# Mutating an antibody Fv against toxin CcdB

The binder covers a surface of the bacterial toxin CcdB made mostly of strands and loops, with a helix at one edge. Hydrophobic side chains lie there among acidic and basic ones.

Target sequence: MQFTVYRSRGRNAAFPFVIDVTSDIIGEINRRIVIPLTPIERFSRIRPPERLNPILLLVDGKEYVLMTHETATVPVNALGTKFCDASAHRTLIKGALDFMLDGI

Starting Fv: VH: QVQLVQSGAEVKKPGASVKVSCKASGYTITDHGMNWMRQAPGQGLEWMGWIITNEDDTTYADKFQGRVTFTLDTSISTAYMELSRLRSDDTAVYYCARISESPISLDYWGQGTLVTVSS VL: DVVMTQSPLSLPVTLGQPASISCRSSQSLLAYSGKNLLHWYLQKPGQSPQLLIYLASNRASGVPDRFSGSGSGTDFTLKISRVEAEDVGVYYCMQTKKEPRTFGQGTKLEIK

Structure prediction before any mutation:
């Protein structure tokens, strides 16, 4: 479940996907900590900060910005359908969270 | 170990349909997309399309649109490709291959399924 | 469709000598992140294709370091520094930037 990409519910073009970053060891929680993903085209004029907002290449061959500063909790039942597993991006995502929380 | 095992060779007549299976093991089939390719005898590789998690996340190359359907049965970790209205030029080896999630390359391939279309 | 053009189509090589295969795309394969969405596969005789190089220059797991990939945008090269007998087969480049995903025609490497 950690590093699973889910579709956002509804028609939110800014955040078509969210990625679950909740540790799988935390078993009794009905809420997930998620980071939104937004299409890179939203940043064609202004480059996102690389360390805070890394770019993820997903299985559809498209690039998404990790909106780390938009991290939130959602109820498990508010997640849309699974899109893919993105655990290969673990280091990049954890690095963005570490940067946001600790500056390093 | 990731492994993709395809169904056996098939002989079909023009106008029939064929359904090729691809059983995945060593990973959860919905964690990666599945591509389908074919290779006519003595020729190169041709991409037919892909399916990610269900029938709603499918893409078909225009050449096959309307004739090909991709499905998944997650309960038995199996992907299927069905090609209808077969023609003699559909004779080929058909391959499934999974999408690597990070680099989107095709990191594991099935052994191939020969489909022969002859009258 | 993105057209992928390989050269040469036939490549006889003496054992131990270098080999080089070119792949050219009709459109840039460079993504916003700076990654080139171009991959190389080897199909050995009687076998399924196997991944050699992903994202233009990264060796897949278990691929010997005599294989290297380079290039960016529209022009890509696969090099084998010292050809071995096990390298015989057909080499394909593949692009994954645009749908339909497309392959080059293949380059058949043979030992002469």
């Amino acid at each position: 479940m950690q590093f699973t990409v889910y579709r956002s519910r509804g028609r939110n073009a800014a955040f078509p996907f969210v990625i679950d970053v909740t540790s799988d060891i935390i078993g009794e929680i009905n809420r997930r900590i998620v980071i939104p993903l937004t299409p890179i085209e939203r940043f064609s004029r202004i480059r996102p900060p690389e360390r805070l907002n890394p770019i993820l290449l997903l299985v559809d061959g498209k690039e998404y910005v990790l909106m780390t500063h938009e991290t939130a909790t959602v109820p498990v039942n508010a997640l849309g359908t699974k899109f893919c597993d993105a655990s290969a991006h673990r280091t990049l995502i954890k690095g963005a969270l570490d940067f946001m929380l600790d500056g390093i | 170990q990731v492994q993709l095992v395809q169904s056996g060779a098939e002989v079909k007549k023009p106008g029939a349909s064929v359904k090729v299976s691809c059983k995945a093991s060593g990973y959860t089939i919905t964690d990666h997309g599945m591509n389908w390719m074919r290779q006519a005898p003595g020729q190169g590789l041709e991409w037919m399309g892909w399916i990610i998690t269900n029938e709603d996340d499918t893409t078909y190359a225009d050449k096959f649109q309307g004739r090909v359907t991709f499905t998944l049965d997650t309960s038995i970790s199996t992907a299927y490709m069905e090609l209808s209205r077969l023609r003699s030029d559909d004779t080929a080896v058909y391959y499934c291959a999974r999408i690597s999630e990070s680099p989107i390359s095709l990191d594991y391939w099935g052994q191939g399924t020969l489909v022969t279309v002859s009258s | 469709d993105v057209v992928m053009t390989q050269s040469p189509l036939s490549l006889p090589v003496t054992l131990g000598q270098p080999a080089s295969i070119s792949c050219r795309s009709s459109q840039s394969l460079l993504a916003y992140s700076g990654k080139n969405l171009l991959h190389w596969y080897l199909q050995k005789p009687g076998q399924s294709p196997q991944l050699l190089i992903y994202l233009a220059s990264n060796r897949a797991s278990g691929v010997p370091d005599r294989f290297s990939g380079s290039g960016s945008g529209t022009d890509f090269t696969l090099k084998i520094s010292r050809v071995e007998a096990e390298d015989v087969g057909v080499y394909y480049c593949m692009q994954t930037k645009k749908e339909p995903r497309t392959f080059g025609q293949g380059t058949k490497l043979e030992i002469k």

Every structure and binding outcome here is computed, and none comes from measurement. Numbering is sequential along each chain, not by an antibody scheme. Each mutant is made from and compared with the reference, the best design so far.

## 1. VL Y32F

VL Tyr32 rests against target Ile40, and its backbone hydrogen-bonds to target Glu63. Should Y32F be a priority when choosing binders to make?

Prediction: No particular reason; modelled binding is about unchanged. Phenylalanine keeps those contacts and adds target Arg47, Pro48 and Ile55, while VL Leu37 loses target Leu57. The hydroxyl appears dispensable. The starting design remains the reference.

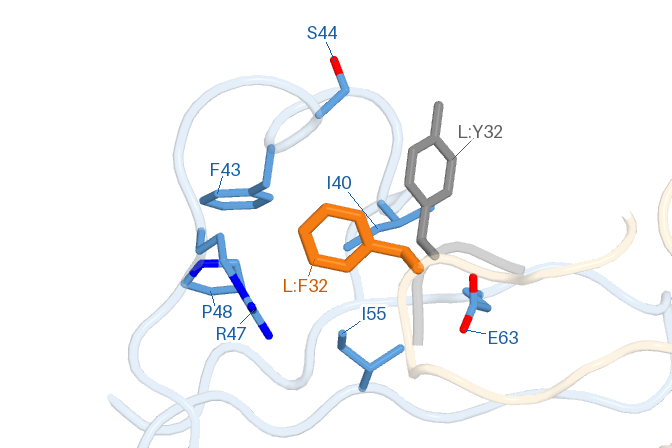
VL Y32F, with the old side chain gray, the new one orange, and target residues including Ile40, Arg47 and Glu63 blue. Only one of the repeated predictions is pictured each time, with dashes for its possible hydrogen bonds; the description keeps to bonds found in a majority of the models.

## 2. VL L55I

VL Leu55, in CDR-L2, has no stable contact with the target. What is the binding verdict on L55I?

Prediction: Indifferent, with no real change expected. Isoleucine makes no stable contact either, which probably explains the result. Leucine stays.

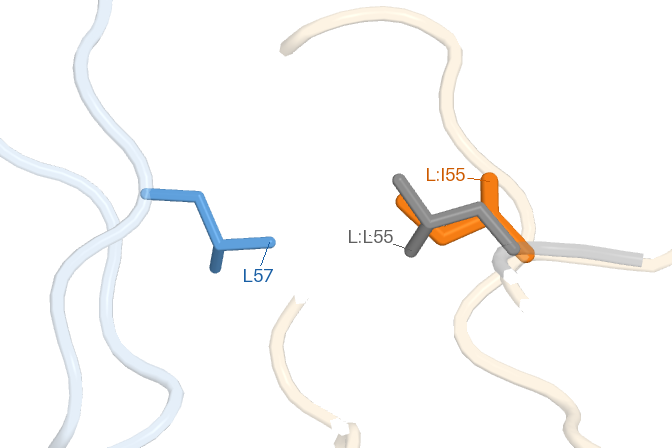
VL L55I, shown with target Leu57.

## 3. VH T53N

VH Thr53, in CDR-H2, hydrogen-bonds to the backbone of target Lys82 and lies against that residue and Phe83. Is T53N affinity-enhancing, affinity-reducing or affinity-neutral?

Prediction: Affinity-enhancing in the model, and this mutant becomes the reference. Asparagine keeps the hydrogen bond but sheds the packing, and VH Ile52 loses target Val59. VH Glu55 and Asp56 now reach target Thr81, and Asp56 also meets target Arg7. Removing threonine's beta branch may let the loop settle more favorably.

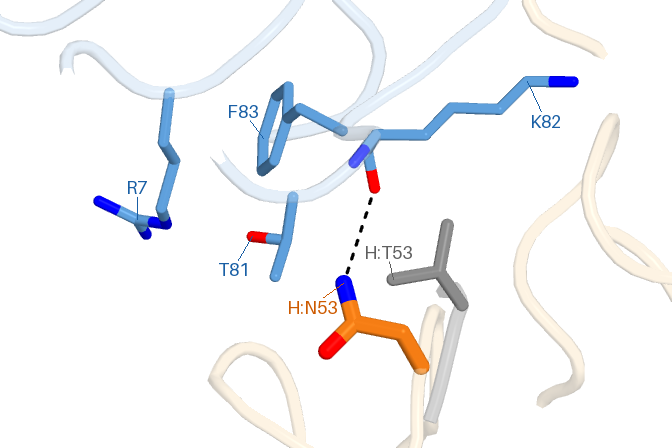
VH T53N with target Arg7, Thr81, Lys82 and Phe83.

## 4. VL L37W

VL Leu37, in CDR-L1, sits against target Leu57. Does L37W deserve priority?

Prediction: No; computed binding falls sharply. The mutant cannot be placed reliably on the target, so its contacts offer no explanation. The indole may simply be too large.

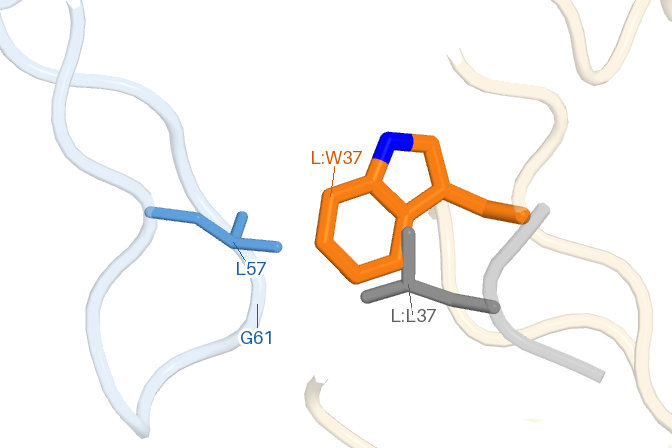
VL L37W with target Leu57 and Gly61.

## 5. VL R101I

VL Arg101, in CDR-L3, hydrogen-bonds to the backbone of target Val59. What is the verdict on R101I?

Prediction: Unfavorable, with much weaker predicted binding. Isoleucine makes no lasting contact. VH Trp50 and Asp56 also lose contacts, although VH Ile52 gains some. Arginine's long hydrogen-bond donor probably anchors this target loop in a way a short hydrocarbon cannot.

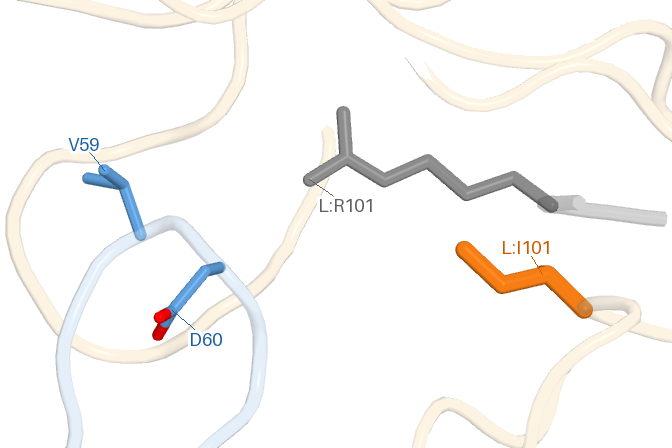
VL R101I with target Val59 and Asp60.

## 6. VL Y32W

VL Tyr32 still touches target Ile40 and bonds through its backbone to target Glu63. How would you categorise the effect of Y32W on affinity?

Prediction: Strongly affinity-reducing, as modelled. Tryptophan keeps those contacts and adds packing and a hydrogen bond with target Arg47, so the local contacts do not explain the drop. Since phenylalanine is tolerated, size may be the limit.

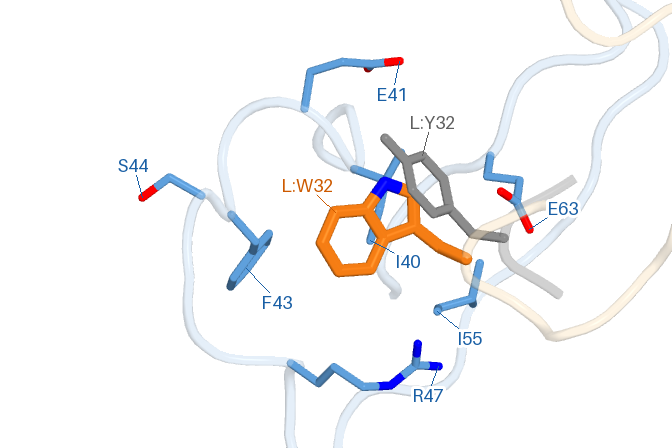
VL Y32W with target residues including Ile40, Arg47 and Glu63.

## 7. VH D31A

VH Asp31, in CDR-H1, forms a salt bridge with target Lys82 but lies near the like-charged target Asp85. Should you prioritize D31A?

Prediction: No, deprioritize it; expected binding drops steeply. Alanine has no stable contact, and VH Glu55 and Asp56 lose their hold on target Thr81, with Asp56 also leaving target Arg7. The salt bridge seems to outweigh any repulsion.

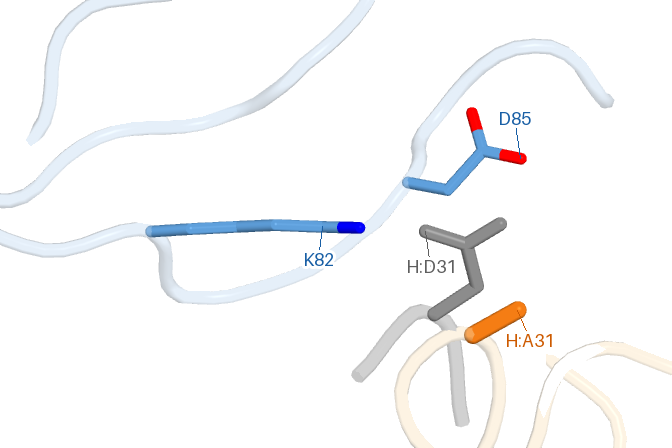
VH D31A with target Lys82 and Asp85.

## 8. VH T30W + VH D56T

VH Thr30 only grazes target Lys82. VH Asp56 lies against target Arg7, forms a salt bridge with target Arg11 and hydrogen-bonds to target Thr81. What is the verdict on this pair?

Prediction: Unfavorable; computed binding is weaker. VH Trp30 leans on Lys82, while VH Thr56 keeps only the Thr81 bond. VH Glu101 also loses target Cys84 and Asp85. Removing an acid beside arginines may be costly, but neither mutation is tested alone.

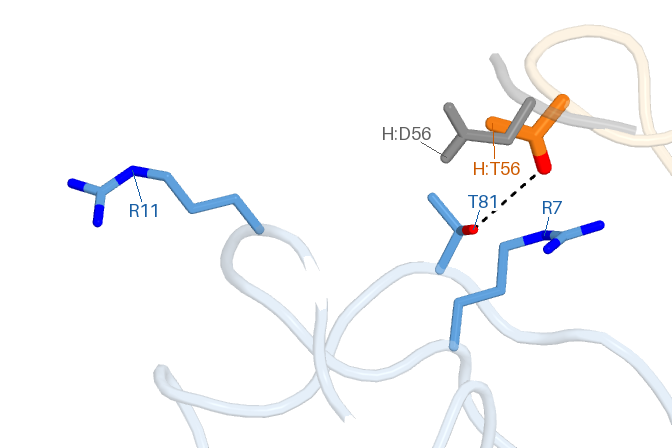
VH D56T with target Arg7, Arg11 and Thr81.

## 9. VL A31T

VL Ala31, in CDR-L1, just brushes target Glu63. Does A31T enhance affinity, reduce it or leave it alone?

Prediction: It enhances modelled affinity and is carried into the new reference. Threonine reaches target Leu57, suggesting that a slightly larger side chain makes better use of this space.

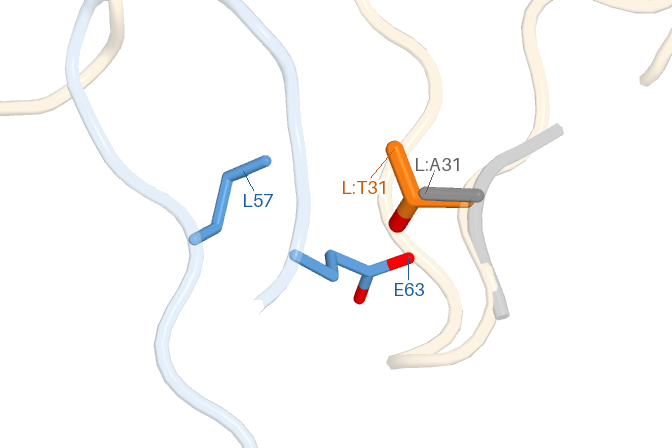
VL A31T with target Leu57 and Glu63.

## 10. VH E101S + VH P103T

In CDR-H3, VH Glu101 contacts target Val59, Cys84 and Asp85, while VH Pro103 has no stable target partner. Is this pair worth prioritizing?

Prediction: Yes; predicted binding rises, and both mutations enter the reference. VH Ser101 keeps only Val59, and VH Thr103 makes no stable contact. VH Thr30 now hydrogen-bonds to target Lys82, and VH Asp31 gains a backbone-to-backbone bond with target Asp85. VH Ile99 and VL Thr31 lose their packing against target Val59 and Leu57, respectively. Removing an acid near Asp85 or freeing the loop from proline could help; the effects cannot be separated.

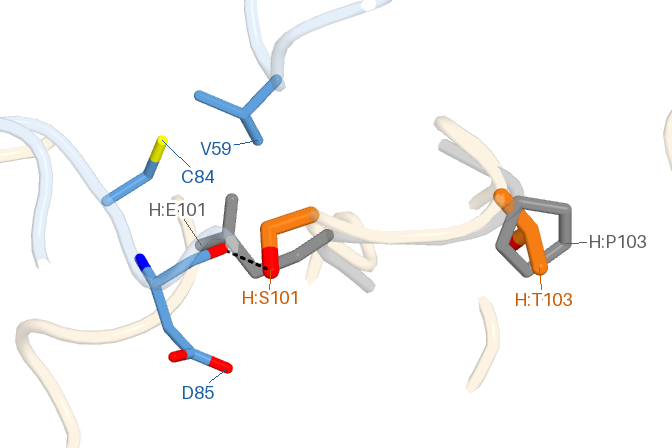
VH E101S + VH P103T with target Val59, Cys84 and Asp85.

## 11. VH I52T + VL T31A

VH Ile52 rests on target Phe83, and VL Thr31 now touches and hydrogen-bonds to target Glu63. What is the binding verdict on changing both?

Prediction: Indifferent; modelled binding hardly moves, and the reference stands. VH Thr52 still meets Phe83, VL Ala31 touches Glu63 without the bond, and VH Ile99 regains target Val59. Both mutations may be mild here, or they may offset each other.

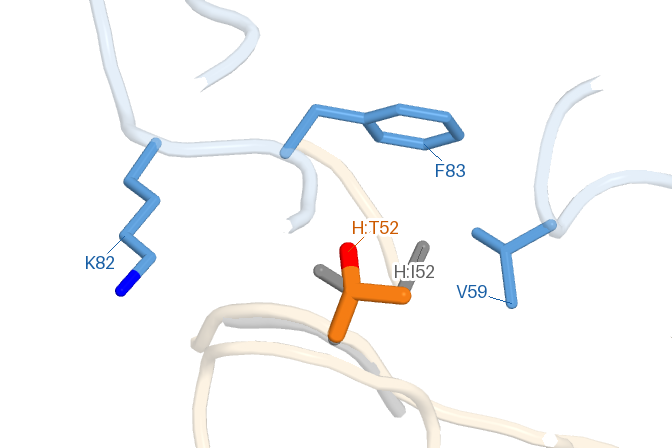
VH I52T with target Val59, Lys82 and Phe83.

## 12. VH W50K

VH Trp50, in CDR-H2, covers target Val59 and Asp60. Which affinity category fits W50K?

Prediction: Affinity-reducing, as computed. Lysine only skims Asp60 and forms no salt bridge. VH Ile52 picks up Val59 and Asp60, but VH Asp56 loses target Arg7 and Thr81. A broad ring apparently suits this loop better than a flexible positive charge.

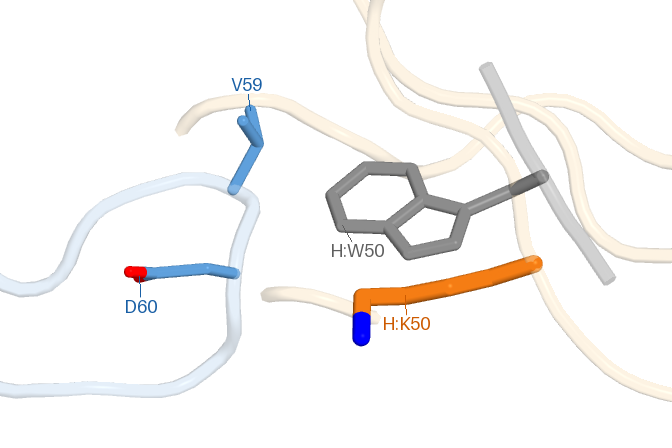
VH W50K with target Val59 and Asp60.

## 13. VH N53L

VH Asn53 hydrogen-bonds to the backbone of target Lys82. Should N53L be high on the list to make?

Prediction: No; expected binding falls a long way. Leucine cannot form that bond and scarcely reaches target Thr81 and Lys82, while VH Asp31, Glu55 and Asp56 lose contacts. Threonine and asparagine both make the bond, so a polar side chain likely matters here.

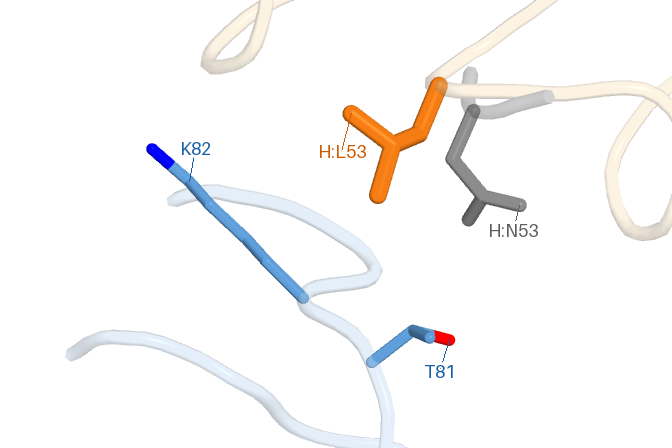
VH N53L with target Thr81 and Lys82.

## 14. VH E55Y + VH I99Y

VH Glu55 lies against target Thr81, and VH Ile99, in CDR-H3, lightly contacts target Val59. What is the verdict on tyrosine at both?

Prediction: Unfavorable, with far weaker computed binding. The tyrosines pack against those same partners, but VH Ile104 loses Val59. Crowding is plausible, though neither mutation can be blamed alone.

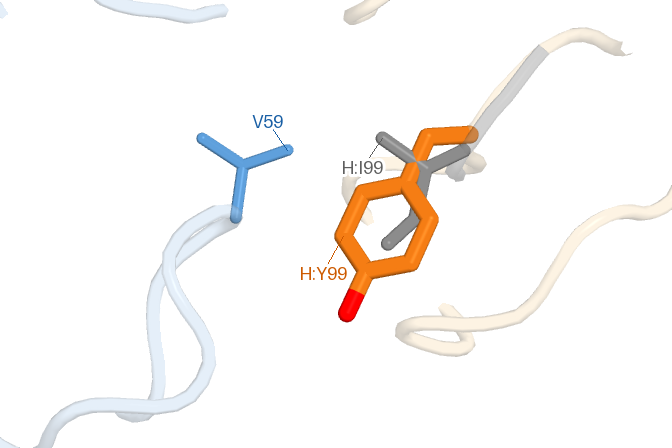
VH I99Y with target Val59.

## 15. VL T31K

VL Thr31 touches and hydrogen-bonds to target Glu63. Is T31K affinity-enhancing, affinity-reducing or affinity-neutral?

Prediction: Affinity-neutral in the model, so threonine stays. Lysine lies along target Leu57 and Glu63 and bonds to the backbone of target Gly61, without a salt bridge. VL Tyr32 also gains target Arg47. These additions may merely balance the lost Glu63 bond.

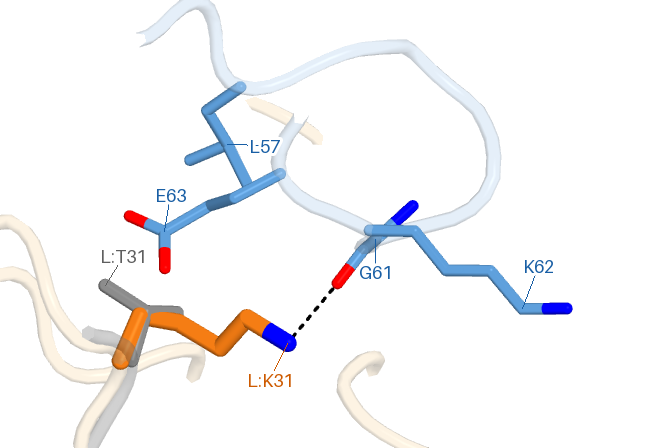
VL T31K with target Leu57, Gly61, Lys62 and Glu63.

## What CcdB wants from a binder

The best design carries VH T53N + VH E101S + VH P103T + VL A31T. It is predicted to bind far better than the start, with a confidently modelled interface.

Final Fv: VH: QVQLVQSGAEVKKPGASVKVSCKASGYTITDHGMNWMRQAPGQGLEWMGWIINNEDDTTYADKFQGRVTFTLDTSISTAYMELSRLRSDDTAVYYCARISSSTISLDYWGQGTLVTVSS VL: DVVMTQSPLSLPVTLGQPASISCRSSQSLLTYSGKNLLHWYLQKPGQSPQLLIYLASNRASGVPDRFSGSGSGTDFTLKISRVEAEDVGVYYCMQTKKEPRTFGQGTKLEIK

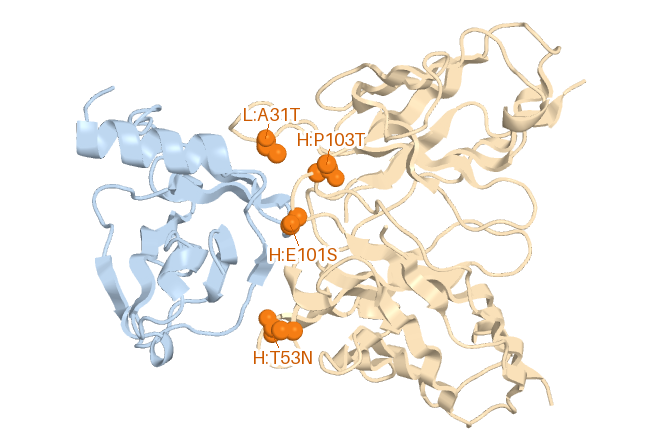
The final complex, with the target pale blue, the binder pale orange and the changed side chains as orange spheres.

Around target Leu57 and Val59, the predictions favor hydrophobic cover from VH Trp50, VH Ile104 and VL Leu37, with VL Arg101 donating a hydrogen bond to the target backbone. At the basic patch they favor acids, VH Asp31 facing target Lys82 and VH Asp56 and Asp57 facing target Arg7, plus asparagine at VH 53 to bond to the Lys82 backbone.

Near target Ile40 and Glu63, they favor a single aromatic ring at VL 32 and threonine or lysine at VL 31, although alanine does about as well alongside VH I52T. VH Ser101 and Thr103 are supported only as a pair.

The predictions argue against tryptophan at VL 32 or 37, lysine at VH 50, and nonpolar replacements for VH Asp31, VH Asn53 or VL Arg101. They also disfavor VH T30W + VH D56T and VH E55Y + VH I99Y. Added bulk can bring new contacts while predicted binding falls.